Designed minibinder against ribosomal protein uL10: variant notes

The target is the large ribosomal subunit protein uL10 from Alphaproteobacteria, and the binder is an 84-residue minibinder.

Target sequence: MDRSQKQVLITGLQNELKEASTVVVSHYAGLTANEMTRLRKQVRESGAQAQIVKNRVAKLAFAGTAFEGLADMMKGPTIIVFSADAVAAAKVTHNFAKENDALQLVGGSLNGVTLDVNGVQALATMPSLDELRAKLIGTISAPAQRLAQYTSEPASKLARVCKAKGEAA

Starting design: SPQLMRQGQFLLDRIEALRDAYRNDGLKMTEEQLQELESIMQELRDYLEEAMQDPDLSREDARKTMQGFLFRYFFLKNEIMAAQ

This is the structural model for those sequences.
Amino acid sequence: MDRSQKQVLITGLQNELKEASTVVVSHYAGLTANEMTRLRKQVRESGAQAQIVKNRVAKLAFAGTAFEGLADMMKGPTIIVFSADAVAAAKVTHNFAKENDALQLVGGSLNGVTLDVNGVQALATMPSLDELRAKLIGTISAPAQRLAQYTSEPASKLARVCKAKGEAA
Amino acid sequence: SPQLMRQGQFLLDRIEALRDAYRNDGLKMTEEQLQELESIMQELRDYLEEAMQDPDLSREDARKTMQGFLFRYFFLKNEIMAAQ
Repeated sequence: MDRSQKQVLITGLQNELKEASTVVVSHYAGLTANEMTRLRKQVRESGAQAQIVKNRVAKLAFAGTAFEGLADMMKGPTIIVFSADAVAAAKVTHNFAKENDALQLVGGSLNGVTLDVNGVQALATMPSLDELRAKLIGTISAPAQRLAQYTSEPASKLARVCKAKGEAA
Repeated sequence: SPQLMRQGQFLLDRIEALRDAYRNDGLKMTEEQLQELESIMQELRDYLEEAMQDPDLSREDARKTMQGFLFRYFFLKNEIMAAQ
């Protein structure tokens, strides 16, 4: 592959990723051809896209973009699943990996923030926008409990002062 | 790390865009939601400033902290958008 052909692949991947909110990286080495076909079908049905690219091309495509944190994950036989929807790529990949140990999550990215495996799994289980709308109509008190689950630190001016305190005595 | 700072800036940019949509483009949110959005933004700025000055900050701790800010923002954004 000459330098010009490599650059076309890098630029092409970058263009495809421009609309993506979420990218998930997985190892696929143990998947059979039939299982891979089933994975690609489920990905397409979820509104996501799946792509196997040479790791060197992917690393260069991620560099200087919101997805640069993924470059270090591109080792071994990797497949990327990405979607414009924030949850779809994580949900389909997580659900498939639960049913098939040969697909192993490595990590991901949402909106330029790198996620470990636990982060991808947490994203995969978050309620959809439609589910949240249904809850707002049906129940008022449940959102407060979920907000506490997702917020680890209280928002306060006092907490900010304590955290930023250098001893200026 | 430069990567942490860039990730933080990407998240800040998204938070600021949501606040600007409220201020300029008619996006609706409650006063409590606006306060939480601004709180996330200020806490993230404070964290990034502290992290820039801390050579001993582990990558794992930084990643977990950033994921915390991300999910806090993402949950809030989804609640705001669901109510439109």

The structures described here are predicted by computer, and the effects are computed at the modelled binding interface; nothing has been measured.

With phenylalanine 10 to isoleucine, the binder likely ranks alongside the starting design, which is the best design so far and stays so. Residue 10 is in the binder's first helix, where Phe10 sits against the target's Ala66 and Gly112. Ile10 keeps Ala66 but loses Gly112, and the whole binder shifts a little. Both side chains are hydrophobic, which may be why the change costs so little.

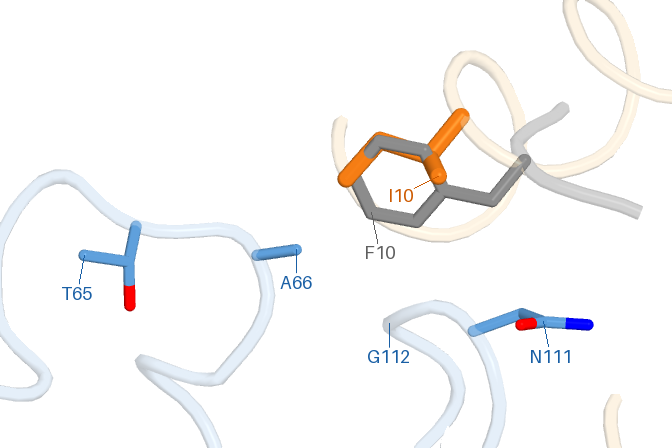
Close-up of phenylalanine 10 (gray) to isoleucine (orange), with target residues Thr65, Ala66, Asn111 and Gly112 in blue. These views use one predicted model apiece and draw its polar contacts as dashes; the text goes by what most predictions agree on, which may be fewer bonds.

The next variant carries three substitutions, arginine 14 to tyrosine, glutamate 43 to asparagine and glutamine 67 to glutamate, and it is predicted to underperform the best design so far by a wide margin. It is dropped. Arg14, in helix 1, rests on the target's Asn111. Gln67, in helix 3, lies against Leu115 and its side chain hydrogen-bonds to the backbone of Asp116. Glu43, in helix 2, has no steady contact. The variant's predicted placement is too uncertain for its new contacts to be read. One possible factor is that Glu67 puts a negative charge close to the target's own Asp116, but the three changes are not separated.

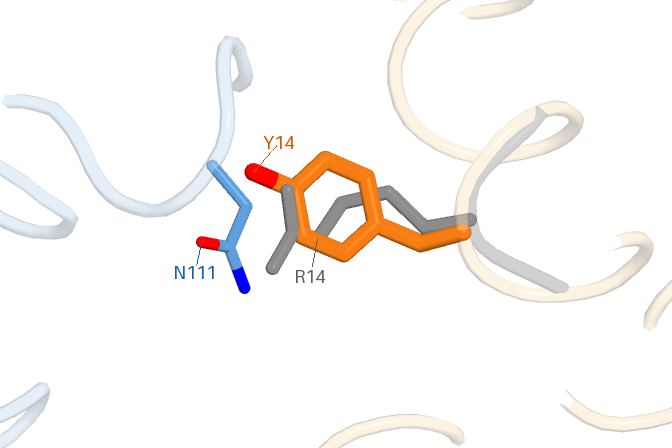
Close-up of arginine 14 to tyrosine, the variant laid onto the earlier design's pose, with target residue Asn111.

According to the prediction, the variant with arginine 6 to histidine, methionine 81 to isoleucine and alanine 82 to aspartate binds the target far worse than the best design so far, which is kept. Arg6, in helix 1, forms a salt bridge with the target's Glu68. At the far end of helix 3, Met81 and Ala82 each make a hydrogen bond from their own backbone to Arg133, and Ala82 also lies against Leu132. No trustworthy placement is predicted for the variant, so the fate of these contacts is unknown. Histidine is mostly uncharged at neutral pH, so a weaker pairing with Glu68 may contribute; the substitutions at 81 and 82 could matter as much.

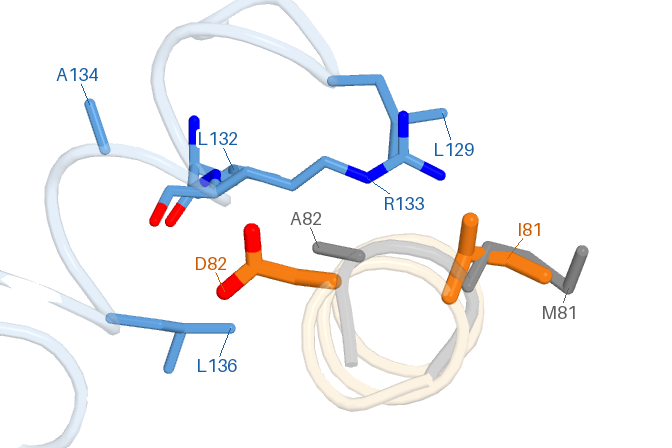
Close-up of methionine 81 to isoleucine and alanine 82 to aspartate, the variant laid onto the earlier design's pose, with target residues Leu129, Leu132, Arg133, Ala134 and Leu136.

The variant with phenylalanine 74 to leucine and asparagine 78 to methionine is predicted to bind more strongly, and it becomes the best design so far. Both positions are in helix 3. Phe74 touches the target's Ala86, Val87, Leu110, Leu123 and Met126; Leu74 keeps only Leu110 and Met126. Asn78 touches only Leu132, whereas Met78 reaches Met126, Ser128, Leu129 and Leu132. A long hydrophobic side chain plausibly suits that largely hydrophobic stretch better than a short polar one. The two changes arrive together, so the predicted gain cannot be assigned to either.

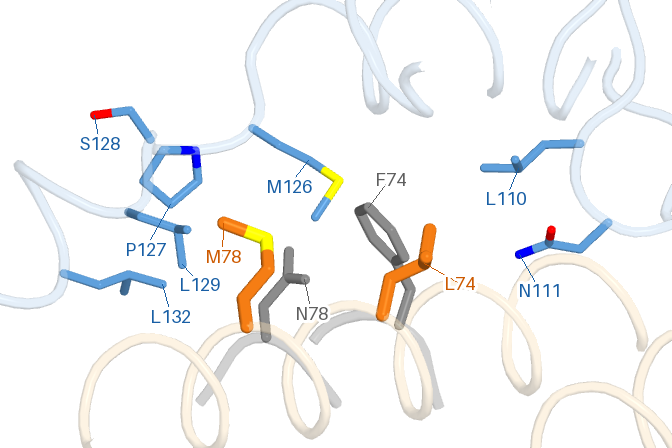
Close-up of phenylalanine 74 to leucine and asparagine 78 to methionine, with target residues Leu110, Asn111, Met126, Pro127, Ser128, Leu129 and Leu132.

The effect of arginine 6 to serine, arginine 63 to glutamate and methionine 78 to glutamine on binding, judged against the best design so far, is predicted to be a reduction, and none of the three is kept. Arg6 pairs with the target's Glu68, and Ser6 has no steady contact. Arg63, in helix 3, lies against Asp116, and Glu63 loses that contact. Gln78 stays on Met126 and Leu132 and gains a side-chain hydrogen bond to the backbone of Pro127, but gives up Ser128 and Leu129. The likeliest common thread is charge: two positive side chains facing acidic target residues are gone.

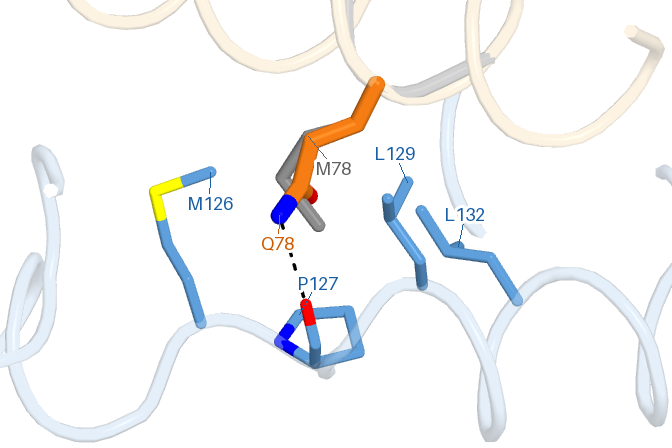
Close-up of methionine 78 to glutamine, the old binder laid onto the new pose, with target residues Met126, Pro127, Leu129 and Leu132.

In the variant with phenylalanine 10 to tryptophan, arginine 63 to valine and leucine 74 to serine, the modelled grip on the target is looser than before, so the best design so far is unchanged. Phe10 touches the target's Thr65, Ala66 and Gly112, while Trp10 touches only Asn111. Val63 swaps Asp116 for Thr114 and Leu115. Leu74 rests on Leu110 and Met126, and Ser74 makes only slight contact with Met126. The binder shifts, and Leu11 and Met66 both come away from Val113. Serine's small, polar side chain probably fills the hydrophobic spot at 74 poorly, though the other two changes may share the blame.

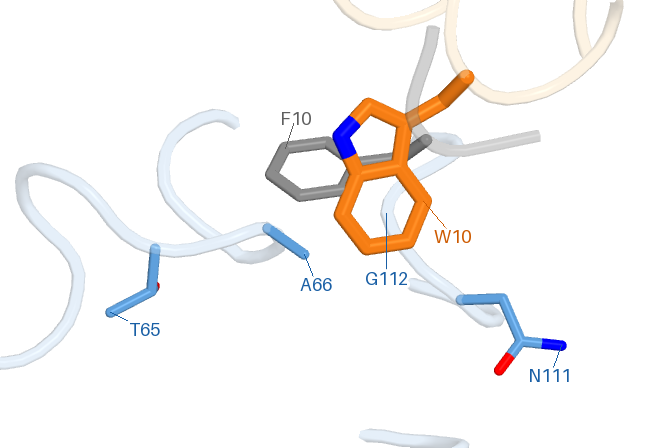
Close-up of phenylalanine 10 to tryptophan, with target residues Thr65, Ala66, Asn111 and Gly112.

With glutamine 3 to methionine, arginine 14 to lysine and glutamine 67 to leucine, the binder likely ranks far below the best design so far, which carries on unaltered. Gln3, near the start of helix 1, makes only slight contact with the target's Glu68, and Met3 moves to Gly69. Lys14 stays on Asn111 as Arg14 did, and Leu67 stays on Leu115 as Gln67 did. The binder shifts, and Phe75 and Met81 even pick up new contacts. These contacts do not explain so large a predicted loss.

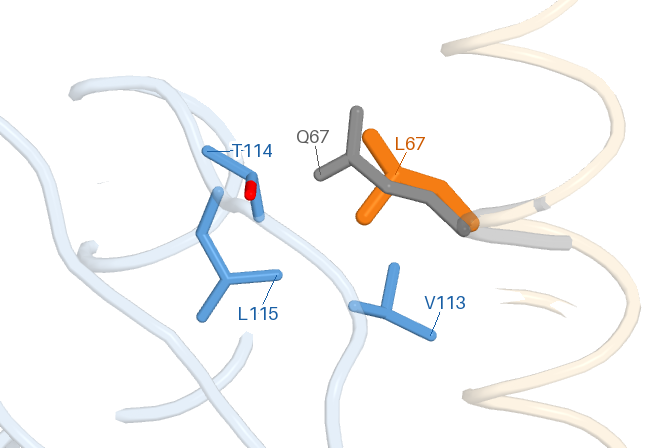
Close-up of glutamine 67 to leucine, the old binder laid onto the new pose, with target residues Val113, Thr114 and Leu115.

The next variant has aspartate 25 to asparagine, leucine 70 to valine and phenylalanine 75 to glutamine, and it is predicted to outperform the best design so far, whose place it takes. Residue 25 is in a loop and has no steady contact either way. At position 70, in helix 3, valine keeps both of leucine's partners on the target, Leu110 and Val113. Phe75 lies against Met126 and Pro127, while Gln75 makes only slight contact with Met126. Leu74 gains Ala86, and Phe10 loses Gly112. The contacts do not show which substitution helps.

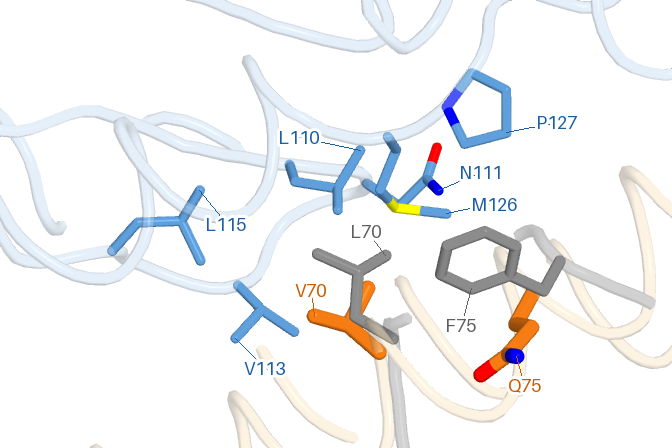
Close-up of leucine 70 to valine and phenylalanine 75 to glutamine, with target residues Leu110, Asn111, Val113, Leu115, Met126 and Pro127.

According to the prediction, the variant with leucine 11 to tyrosine and methionine 78 to asparagine binds the target far worse than the best design so far, and it is set aside. Leu11, in helix 1, rests on the target's Val113, and Met78 covers Ser128, Leu129 and Leu132. The variant has no reliable predicted placement, so its contacts cannot be compared. Asn78 is shorter and more polar than methionine, which probably suits the two leucines less well, but the bulkier Tyr11 could be equally to blame.

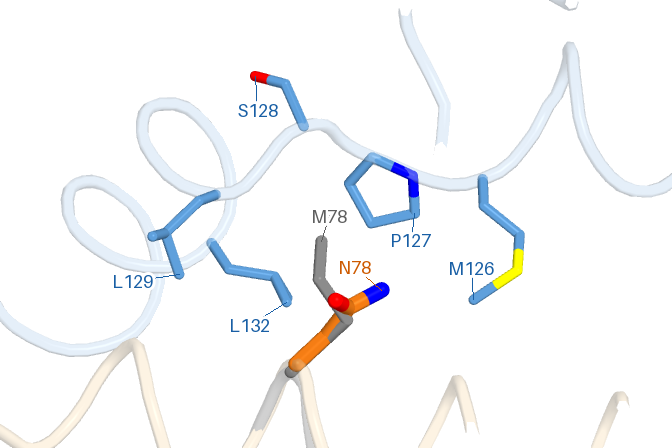
Close-up of methionine 78 to asparagine, the variant laid onto the earlier design's pose, with target residues Met126, Pro127, Ser128, Leu129 and Leu132.

The leucine 11 to isoleucine variant is predicted to bind about as strongly as the best design so far, and leucine is retained. Ile11 rests on the target's Val113 just as Leu11 does. Around it, Gln7 gains Val113 and Phe10 gains Gly112, while Phe10 loses Thr65 and Met66 loses Val113. The two side chains are similar in size and both hydrophobic, which plausibly accounts for the small effect.

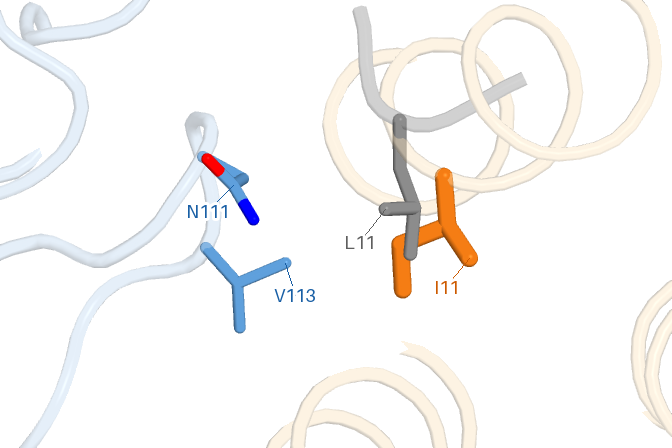
Close-up of leucine 11 to isoleucine, with target residues Asn111 and Val113.

The effect of phenylalanine 10 to proline and alanine 82 to leucine on binding, judged against the best design so far, is predicted to be a large reduction, and neither is carried forward. Phe10 touches the target's Thr65 and Ala66, and Ala82 touches Leu132. The variant's placement is not predicted with any confidence. Proline tends to disrupt a helix, and position 10 is well inside one, so it is a reasonable suspect; the larger side chain at 82 is not tested separately.

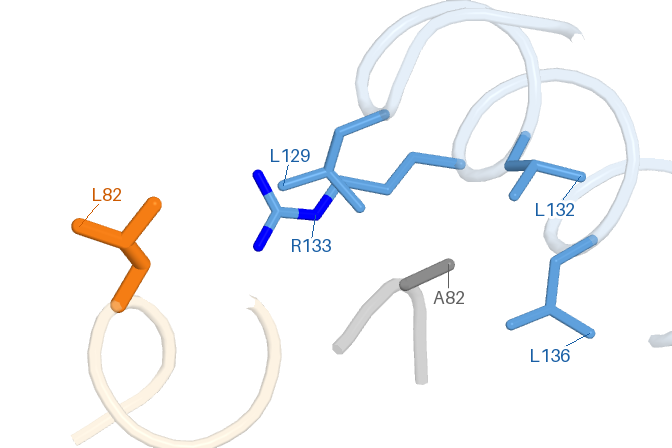
Close-up of alanine 82 to leucine, the variant laid onto the earlier design's pose, with target residues Leu129, Leu132, Arg133 and Leu136.

In the variant with glutamine 3 to asparagine, arginine 6 to phenylalanine and leucine 74 to aspartate, the modelled grip on the target is much looser than before, and the best design so far stands. The binder now sits differently on the target. Asn3 leaves Glu68 and hydrogen-bonds to Ser21 and to the backbone of Ala84 and Ala86. Phe6 gives up the salt bridge with Glu68 for a largely hydrophobic group that includes Met126, Leu129 and Leu132. Leu74 touches Ala86, Leu110 and Met126, and Asp74 has no steady contact. A charged side chain is probably unwelcome in that hydrophobic spot, though all three changes may contribute.

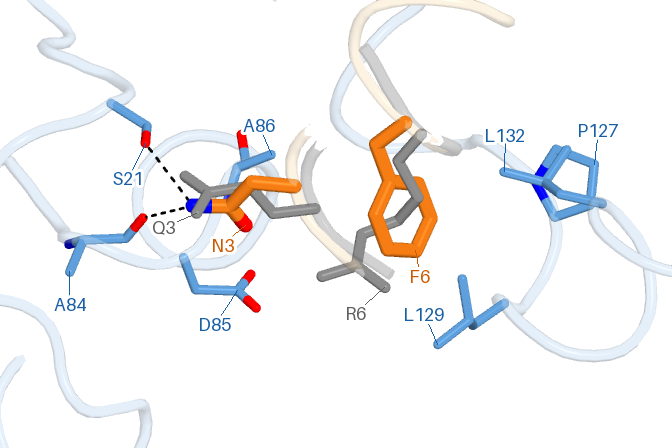
Close-up of glutamine 3 to asparagine and arginine 6 to phenylalanine, the old binder laid onto the new pose, with target residues Ser21, Ala84, Asp85, Ala86, Pro127, Leu129 and Leu132.

With phenylalanine 71 to tyrosine, the binder likely ranks alongside the best design so far, and phenylalanine stays. Phe71, in helix 3, touches the target's Gly119, Ala122, Leu123 and Met126. Tyr71 keeps Gly119 and Ala122, loses Leu123 and Met126, and gains Leu110, Leu115 and a side-chain hydrogen bond to the backbone of Gly119. Tyrosine keeps the aromatic ring, and the contacts gained may roughly offset those lost.

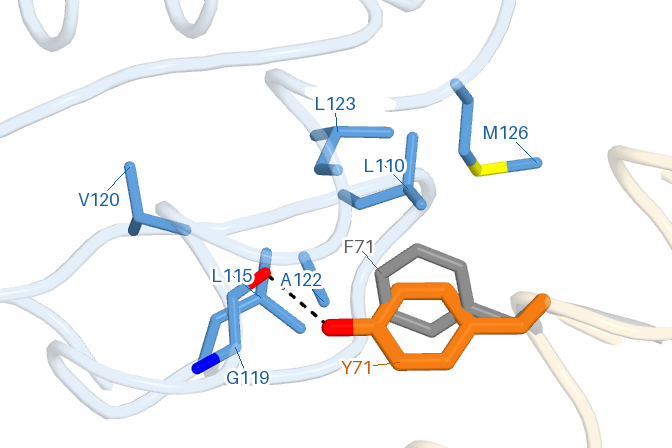
Close-up of phenylalanine 71 to tyrosine, with target residues Leu110, Leu115, Gly119, Val120, Ala122, Leu123 and Met126.

This variant has methionine 66 to leucine, and it is predicted to match the best design so far, which is left as it is. Met66, in helix 3, rests on the target's Val113; Leu66 makes only slight contact there, and nearby Arg63 loses Asp116. Both side chains are hydrophobic, and the contact at 66 is small to begin with, so a small effect is unsurprising.

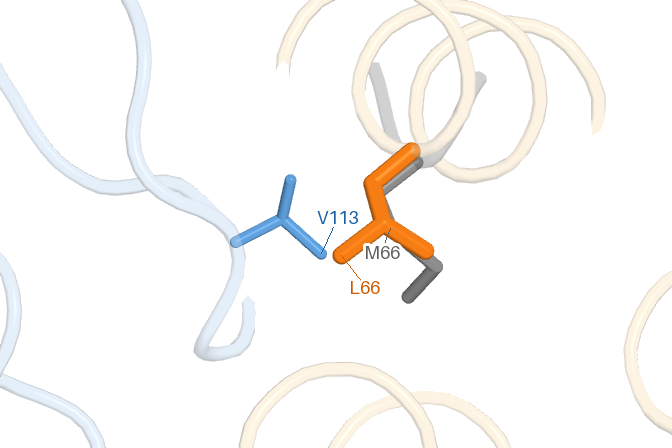
Close-up of methionine 66 to leucine, with target residue Val113.

According to the prediction, the variant with glutamine 67 to valine, valine 70 to lysine and phenylalanine 71 to tyrosine binds the target far worse than the best design so far, and it goes no further. Gln67 lies on the target's Leu115, and Val70 on Leu110 and Val113. The variant's placement is too uncertain to show what replaces these contacts. Tyrosine 71 alone is predicted to be neutral, so suspicion falls on the other two. Lysine 70 would bring a charge to a hydrophobic patch, but valine 67 is not ruled out.

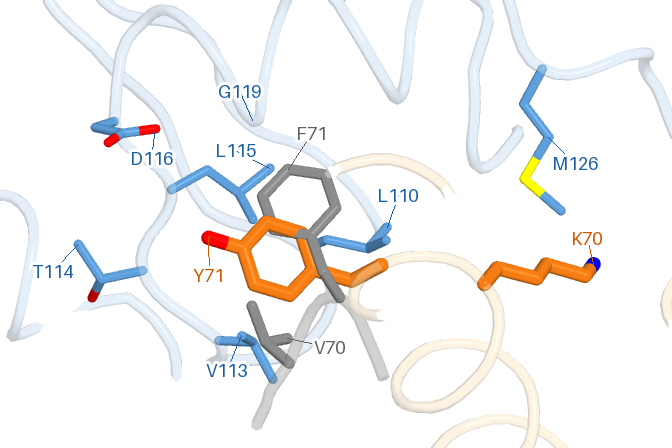
Close-up of valine 70 to lysine and phenylalanine 71 to tyrosine, with target residues Leu110, Val113, Thr114, Leu115, Asp116, Gly119 and Met126.

The valine 70 to alanine variant is predicted to bind more strongly, and it becomes the best design so far. As a single substitution, it can be credited with the predicted gain. Ala70 still touches the target's Leu110 and Val113, and the binder shifts. Arg6 gains Gly64 and Thr65, including a side-chain hydrogen bond to the backbone of Thr65. In exchange, Gln7 loses a hydrogen bond to Thr114, Phe10 loses Thr65 and Arg63 loses Asp116. The smaller side chain may let the binder settle into a slightly better position.

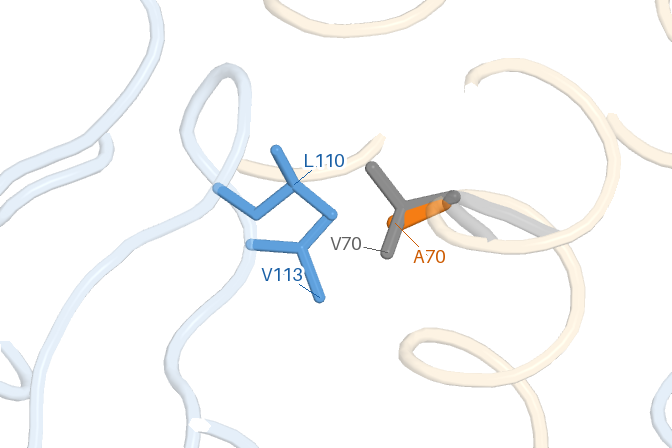
Close-up of valine 70 to alanine, the old binder laid onto the new pose, with target residues Leu110 and Val113.

The effect of arginine 14 to lysine, glutamate 43 to alanine and methionine 78 to arginine on binding, judged against the best design so far, is predicted to be a reduction, so all three are left out. Arg14 now hydrogen-bonds to the target's Asn111 and to the backbone of Lys18 and Ala20; Lys14 keeps only its contact with Asn111. Residue 43 touches nothing steadily before or after. Met78 covers Ser128, Leu129 and Leu132, and Arg78 replaces all of that with a side-chain hydrogen bond to the backbone of Pro127. Placing a charge where a hydrophobic side chain sat is a plausible cause, alongside the hydrogen bonds lost at 14.

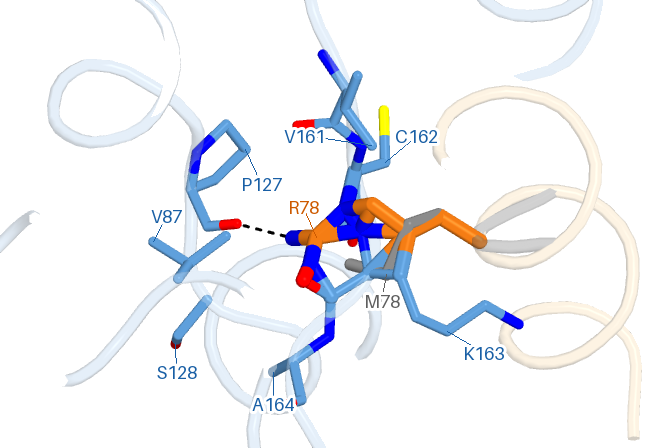
Close-up of methionine 78 to arginine, the old binder laid onto the new pose, with target residues Val87, Pro127, Ser128, Val161, Cys162, Lys163 and Ala164.

In the phenylalanine 69 to leucine variant, the modelled grip on the target is no tighter or looser than before, and phenylalanine is kept. Residue 69 is in helix 3 but has no steady contact with the target as either side chain. Gln3 loses Glu68 and Gln7 loses Val113, with little predicted consequence. With no direct contact at stake, a neutral result is easy to accept.

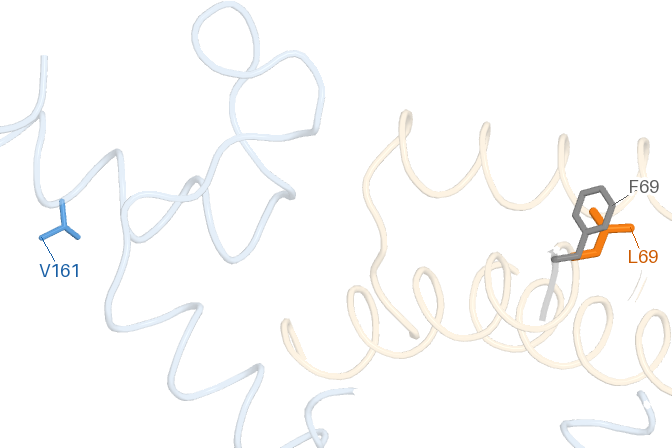
Close-up of phenylalanine 69 to leucine, with target residue Val161.

The best design overall is therefore the one with alanine at 70. It differs from the starting design by aspartate 25 to asparagine, leucine 70 to alanine, phenylalanine 74 to leucine, phenylalanine 75 to glutamine and asparagine 78 to methionine, and it is predicted to bind far better than the start.

Final design: SPQLMRQGQFLLDRIEALRDAYRNNGLKMTEEQLQELESIMQELRDYLEEAMQDPDLSREDARKTMQGFAFRYLQLKMEIMAAQ

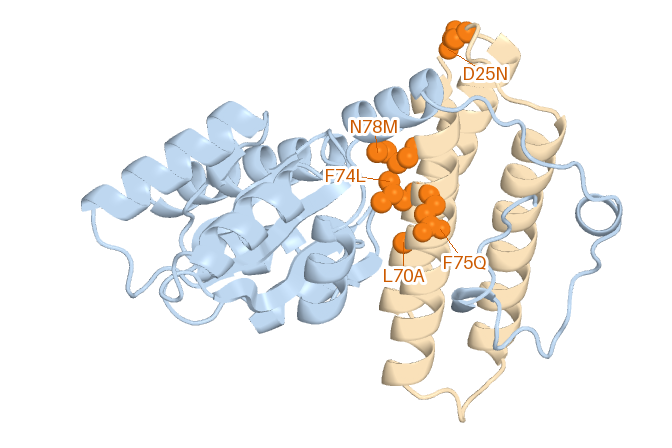
The whole final complex, with the target in pale blue, the binder in pale orange and the side chains that differ from the start as orange spheres.

What this target wants, as far as the predictions go, is a mostly hydrophobic face on helix 3 and a more mixed one on helix 1. On helix 3, they favor a small side chain at 70, against the target's Leu110 and Val113: valine arrives in an improved variant, and alanine improves on it alone. Position 71 carries an aromatic ring in every version tried, and phenylalanine and tyrosine are predicted to serve equally well. Leucine suits 74, beside Ala86, Leu110 and Met126; serine and aspartate appear only in weaker variants. Methionine suits 78, over Ser128, Leu129 and Leu132, while variants with glutamine, asparagine or arginine there all fall behind. Because the changes at 74 and 78 always come with others, those two preferences are likely but not proven.

On helix 1, the predictions favor keeping Arg6, which pairs with the target's Glu68; every variant that replaces it does worse, always in company with other changes. Arg14 also looks worth keeping for its hydrogen bonds around Asn111, Lys18 and Ala20, with the same caveat. Positions 10 and 11 seem to want hydrophobic side chains, with isoleucine an acceptable stand-in at either. Gln67, on helix 3, is best left alone, since glutamate, leucine and valine there all occur in much weaker variants, though never by themselves.

The main things to avoid, on these predictions, are charged or small polar side chains against the target's Leu110, Met126, Leu129 and Leu132, negative charge near its Glu68 and Asp116, and proline within helix 1. Positions 66 and 69 are more forgiving, at least of a change to leucine.